# A nanobody against a winged helix-turn-helix regulator

The starting design is a nanobody that rests its three binding loops (CDRs) and some framework against a mostly helical face of its target, a winged helix-turn-helix transcriptional regulator from a Bacteroidia bacterium. All structures and outcomes here are computed predictions, plausible but unverified by experiment.

Target: MDDFTELFSLLATCRLALRRNGNAALNQGRTRGLSIDDIILIEAIDPAEGIQVQALAQRTNRDVTLVSRQVSSLCAQGWLVKRRGKTDGRSRRIALTDRAANALDEAKSQAARVYEGMTSQLSPIEKKELCRMLRTIINA

Starting design: QVQLVESGGALVQPGGSLRLSCAASGFTISGAALRWYRQAPGKEREWVAGMSGLLGITSYEDSVKGRFTISRDDARNTVYLQMNSLKPEDTAVYYCNVWSSGNYWGQGTQVTVSS

Numbering is sequential along each chain. In every contact, the binder residue comes first and its target partners follow. CDR1 meets target Glu43, CDR2 covers a hydrophobic patch around target Ile36, and CDR3 reaches target Pro47. Each trial modifies the best design so far, and substitutions carry forward only where stated.

## Tyrosine in place of both Leu54 and Trp99

Q: Leu54 (CDR2) touches Ile36 and Ile39; Trp99 (CDR3) spans Ile42, Glu43, Pro47, Leu96 and Leu104. Does the variant gain or lose affinity?

A: It loses predicted affinity. Tyr54 hydrogen-bonds to Gly22's backbone, but Tyr99 keeps only Pro47 and Leu104, so reduced coverage may outweigh that bond.

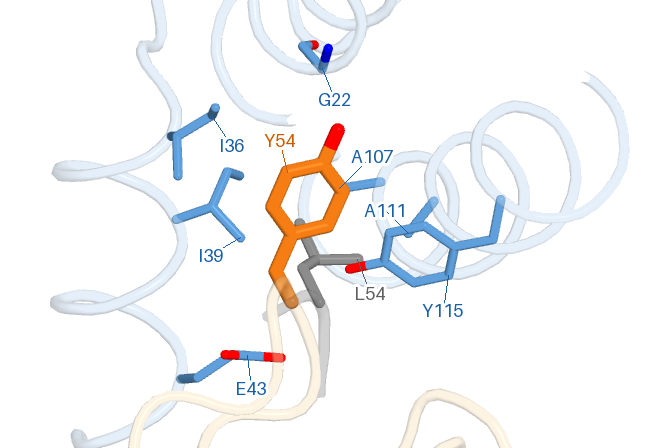
Tyrosine (orange) in place of Leu54 (gray), with target Gly22, Ile36 and Ile39 (blue). Each close-up shows one of several predicted models, with close polar atoms joined by dashes; some don't hold up in repeat predictions, and the text doesn't count them.

## Tryptophan in place of Ala32, tyrosine in place of Arg35

Q: In CDR1, Ala32 grazes Lys108 and Arg35 hydrogen-bonds to Glu43's backbone. Does the variant match, exceed or fall short of the best design so far?

A: Its predicted binding falls far short. No reliable pose emerges, so contacts cannot explain why.

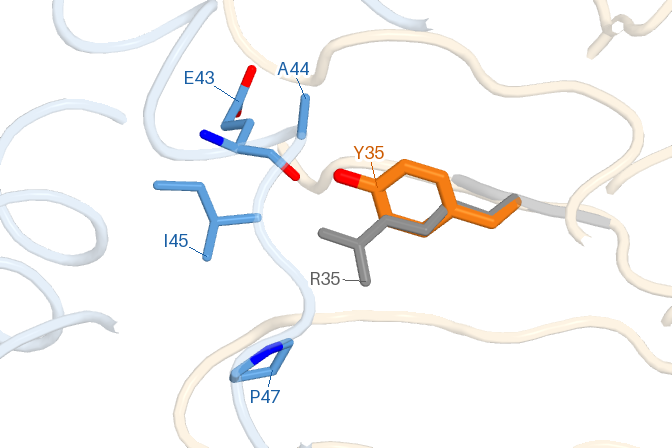
Tyrosine in place of Arg35, overlaid on the earlier pose near target Glu43.

## Serine in place of Gly31, histidine in place of Ala33

Q: In CDR1, Gly31 skims Glu43 and Lys108, and Ala33 rests against Glu43. Would this variant be preferred?

A: No, it is predicted to bind far worse. Its placement is uncertain; histidine may be too large for alanine's space.

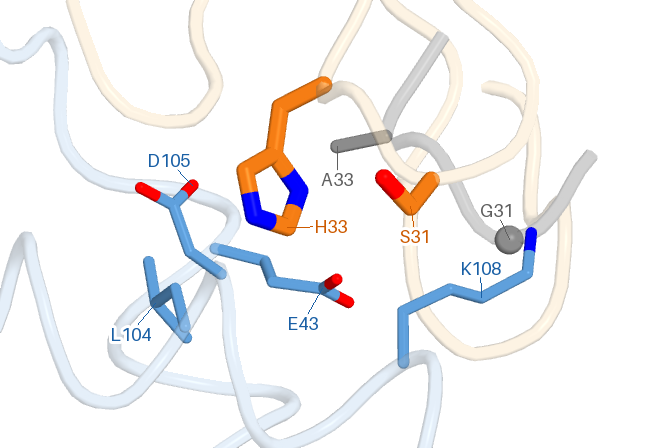
Serine in place of Gly31 and histidine in place of Ala33, near target Glu43 and Lys108.

## Tyrosine in place of Ser52, tryptophan in place of Ser101

Q: Ser52 (CDR2) touches Ile40; Ser101 (CDR3) hardly reaches Asp105. Is the pair helpful, harmful or neutral?

A: Harmful, the model predicts. Trp101 engages Asp105, but Tyr52 leaves Ile40 for Glu43 and Ala44. Arg35 also approaches Arg59, possibly adding charge repulsion.

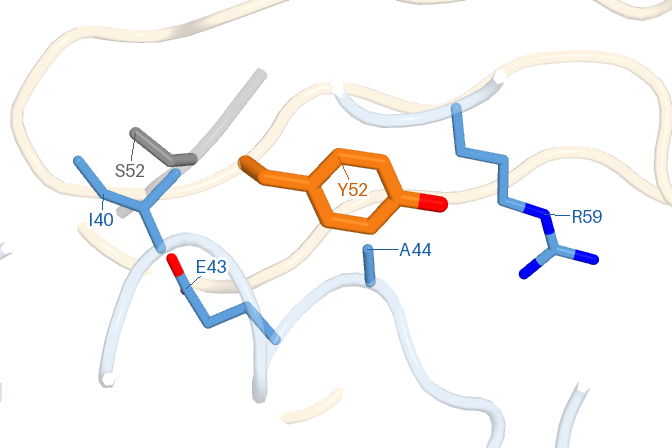
Tyrosine in place of Ser52, near target Ile40, Glu43 and Ala44.

## Phenylalanine in place of Gly31, alanine in place of Asn103

Q: Gly31 offers little contact; Asn103 (CDR3) lies against Pro47. Which binds more tightly, the variant or the best design so far?

A: The variant, by prediction, and both substitutions carry forward. Phe31 covers Lys108, Ala111, Ala112 and Tyr115, while Ala103 only grazes Pro47. Burying more helix surface probably helps.

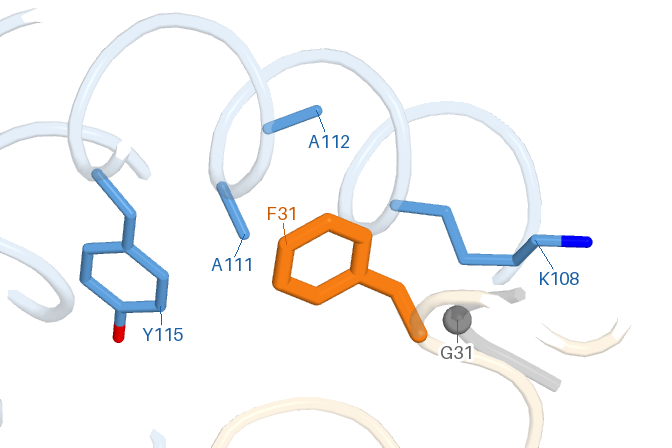
Phenylalanine in place of Gly31, near target Lys108, Ala111, Ala112 and Tyr115.

## Valine in place of Gly53, arginine in place of Ile57

Q: In CDR2, Gly53's backbone hydrogen-bonds to Glu43; Ile57 skims Arg15, Arg19 and Ile40. True or false: these substitutions strengthen binding.

A: False; predicted binding gets much weaker. Val53 keeps the bond and Arg57 bonds to Thr60's backbone, but Ser52 loses Ile40 and Leu54 loses Ile39, suggesting disturbed loop packing.

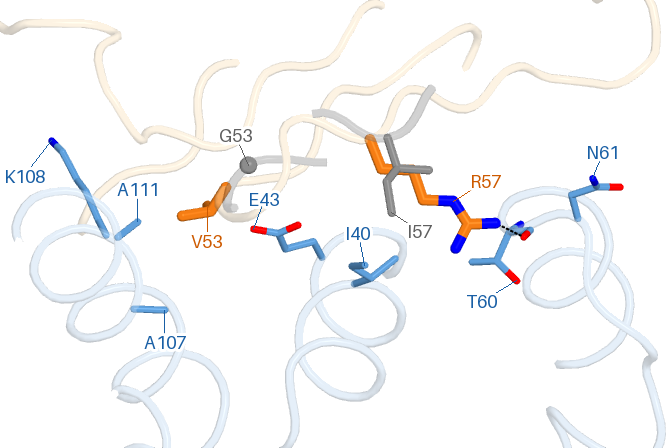
Valine in place of Gly53 and arginine in place of Ile57, near target Glu43 and Thr60.

## Threonine in place of Arg35, alanine in place of Leu55

Q: Arg35 bonds to Glu43; Leu55 (CDR2) nestles among Leu18, Arg19, Ile36 and Ile40. Is affinity gained or lost?

A: Predicted affinity drops sharply. Thr35 has no stable partner, Ala55 keeps only Ile40, and the binder shifts. Both replacements seem too short.

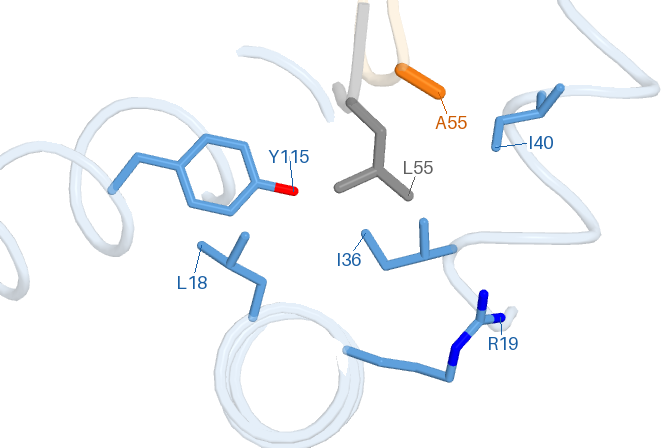
Alanine in place of Leu55, near target Leu18, Arg19, Ile36 and Ile40.

## Phenylalanine in place of Leu54, isoleucine in place of Trp99

Q: Leu54 now touches Ile39 and Ala107; Trp99 touches Pro47 and Leu104. Does binding hold, rise or fall short?

A: It falls short in the model. Phe54 meets Ile36 and Ala111, while Ile99 loses Leu104. Removing tryptophan's broad ring may be the cost.

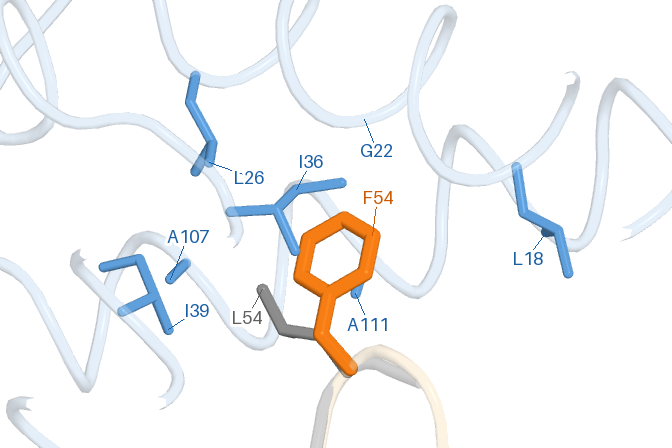
Phenylalanine in place of Leu54, near target Ile36 and Ala111.

## Methionine in place of Ile57, aspartate in place of Ser59

Q: Ile57 makes only glancing contacts; Ser59 (CDR2) hydrogen-bonds to target Arg59's backbone. Is the variant preferable?

A: No, predicted binding is far worse. Asp59 forms a salt bridge with Arg59 and Met57 meets Glu43 and Ala44, but the binder shifts. Phe31 loses Ala111 and Tyr115, probably costing more than the charge pair supplies.

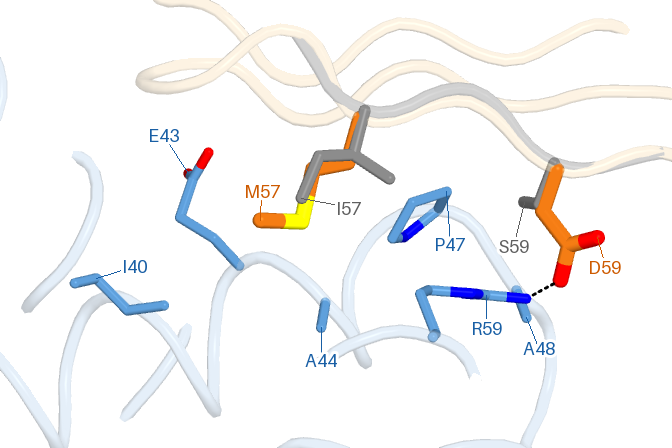
Methionine in place of Ile57 and aspartate in place of Ser59, near target Glu43 and Arg59, with the old binder overlaid on the new pose.

## Phenylalanine in place of Leu54, glycine in place of Ser100

Q: Leu54 contacts Ile39 and Ala107; Ser100 (CDR3) hydrogen-bonds to Lys108. Does the pair help, hurt or do neither?

A: It helps predicted binding and carries forward. Gly100 gives up that bond, but Phe54 spans Gly22, Leu26, Ile36, Ala107 and Ala111, its backbone bonding to Tyr115. With Trp99 retained this time, the wider hydrophobic coverage may pay off, though glycine could contribute.

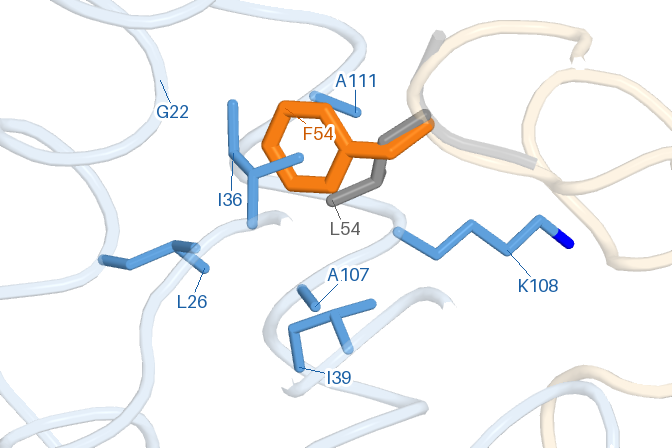
Phenylalanine in place of Leu54, near target Gly22, Leu26 and Ile36.

## Glycine in place of Phe31, leucine in place of Phe54

Q: Both rings touch Ala111, with Phe31 extending to Ala112 and Phe54 to Leu26. Which design binds more tightly?

A: The best design so far, by a wide predicted margin. Gly31 offers only a backbone bond to Lys108; Leu54 still packs but misses Gly22 and Leu26. Together, the rings likely bury more surface.

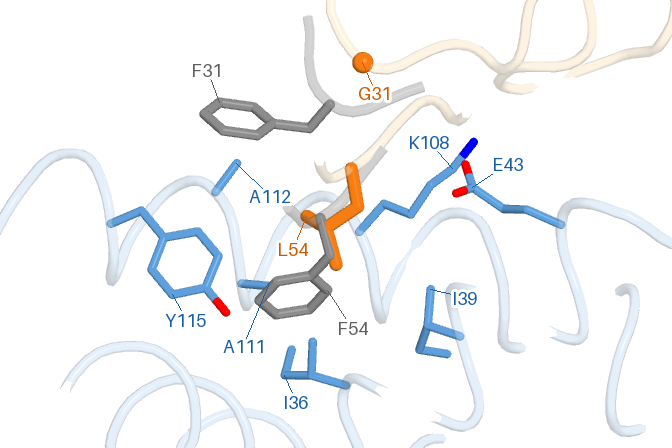
Glycine in place of Phe31 and leucine in place of Phe54, near target Lys108, Ala111 and Tyr115.

## Methionine in place of Arg35, glycine in place of Ser59

Q: Arg35 bonds to Glu43's backbone; Ser59 now only brushes Arg59. True or false: this pair tightens binding.

A: False; modelled binding weakens greatly. Both replacements make scant contact, and Phe54 loses its bond to Tyr115. Methionine's side chain cannot donate arginine's hydrogen bond, which may anchor the interface.

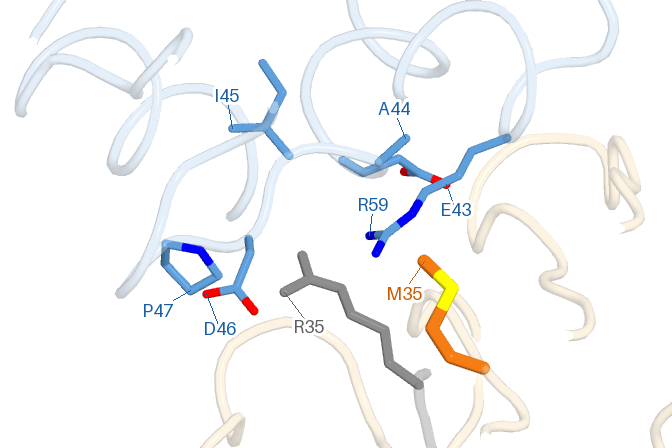
Methionine in place of Arg35, near target Glu43 and Ala44.

## Glycine in place of Ala32, tyrosine in place of Phe54

Q: Ala32 now leans on Lys108; Phe54 fills the patch around Ile36. Does affinity rise or fall?

A: Predicted affinity falls. Gly32 scarcely reaches Lys108; Tyr54 packs similarly but loses the backbone bond to Tyr115. Its hydroxyl may suit these nonpolar surroundings poorly.

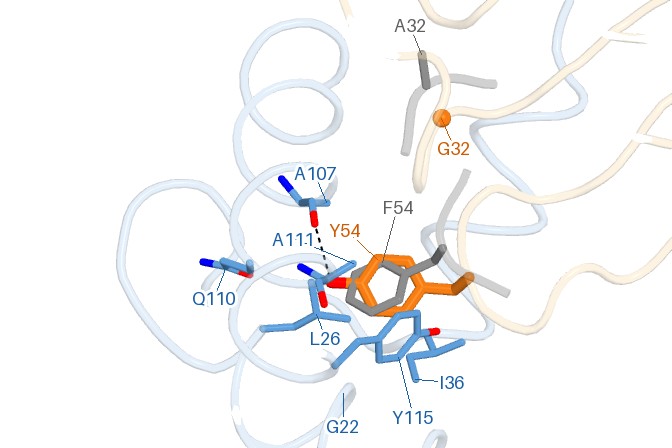
Glycine in place of Ala32 and tyrosine in place of Phe54, with target Leu26, Ile36 and Tyr115.

## Serine in place of Gly53, tyrosine in place of Ala103

Q: Gly53's backbone bonds to Glu43; Ala103 now rests on Pro47. Does the variant match, exceed or trail the best design so far?

A: It exceeds it in predicted binding, and both substitutions carry forward. Ser53 adds a side-chain hydrogen bond to Glu43; Tyr103 bonds to Asp46 and lies against Pro47. Either the bonds or the ring could help.

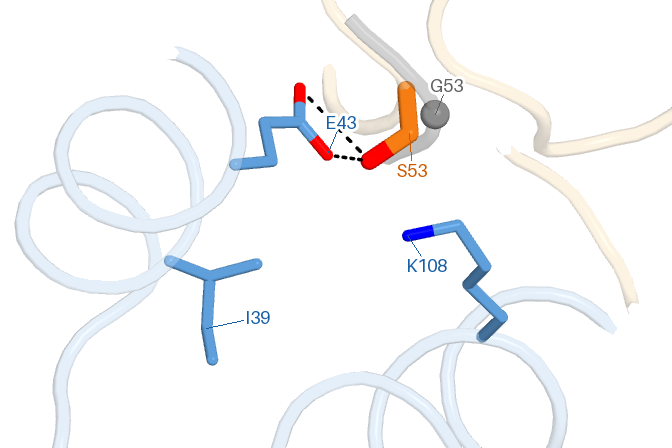
Serine in place of Gly53, near target Glu43.

## Tyrosine in place of Ser52, asparagine in place of Phe54

Q: Ser52 touches Ile40; Phe54's partners include Ile36, Ile39 and Ile40. Would this variant be favored?

A: No, its expected binding is far weaker. Tyr52 again moves to Glu43 and Ala44, and polar Asn54 makes only a backbone bond to Tyr115. Lost hydrophobic packing is the likely cause.

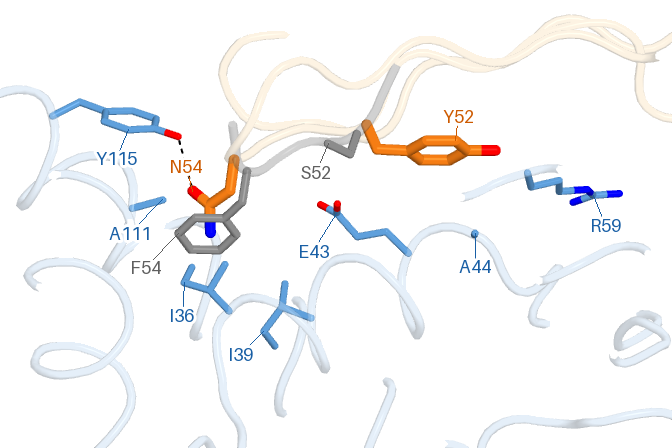
Tyrosine in place of Ser52 and asparagine in place of Phe54, near target Ile36, Glu43 and Tyr115.

## Glycine in place of Ser53, phenylalanine in place of Tyr103

Q: Ser53's hydroxyl bonds to Glu43, and Tyr103's to Asp46. Is removing them helpful, harmful or neutral?

A: About neutral by prediction, so Ser53 and Tyr103 stay. Both side-chain bonds vanish while Phe103 keeps Pro47, suggesting that the ring matters more than those bonds.

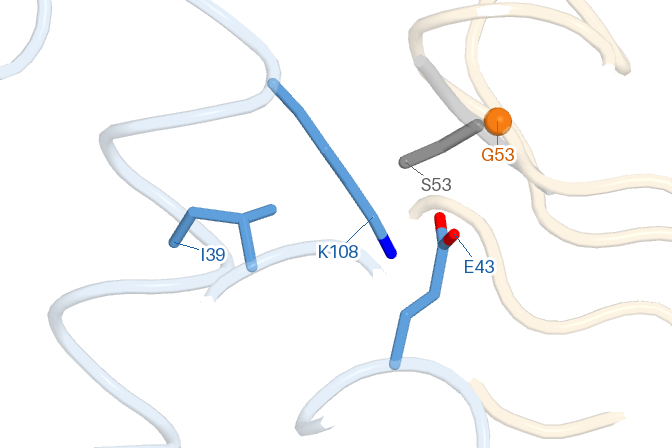
Glycine in place of Ser53, near target Glu43.

## What this target wants

The overall best design carries Phe31, Ser53, Phe54, Gly100 and Tyr103. It is predicted to bind far better than the start, with a confidently modelled interface.

Final design: QVQLVESGGALVQPGGSLRLSCAASGFTISFAALRWYRQAPGKEREWVAGMSSFLGITSYEDSVKGRFTISRDDARNTVYLQMNSLKPEDTAVYYCNVWGSGYYWGQGTQVTVSS

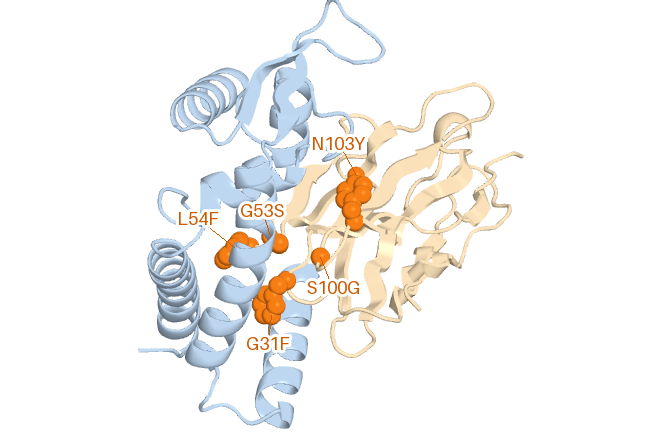
The final complex, with the target pale blue, the binder pale orange and substituted side chains as orange spheres.

The predictions favor broad hydrophobic coverage: Phe31 on the target helix around Ala111, Phe54 and Leu55 around Ile36, and Trp99 plus an aromatic residue at 103 against Pro47. They also favor keeping Arg35 bonded to Glu43's backbone, with small side chains at binder positions 33, 52 and 53.

Because substitutions came in pairs, individual roles remain inferences. Still, the predictions argue against polar side chains at binder position 54, shrinking Arg35, Leu55 or Trp99, and gaining a hydrogen bond or salt bridge at the expense of existing packing.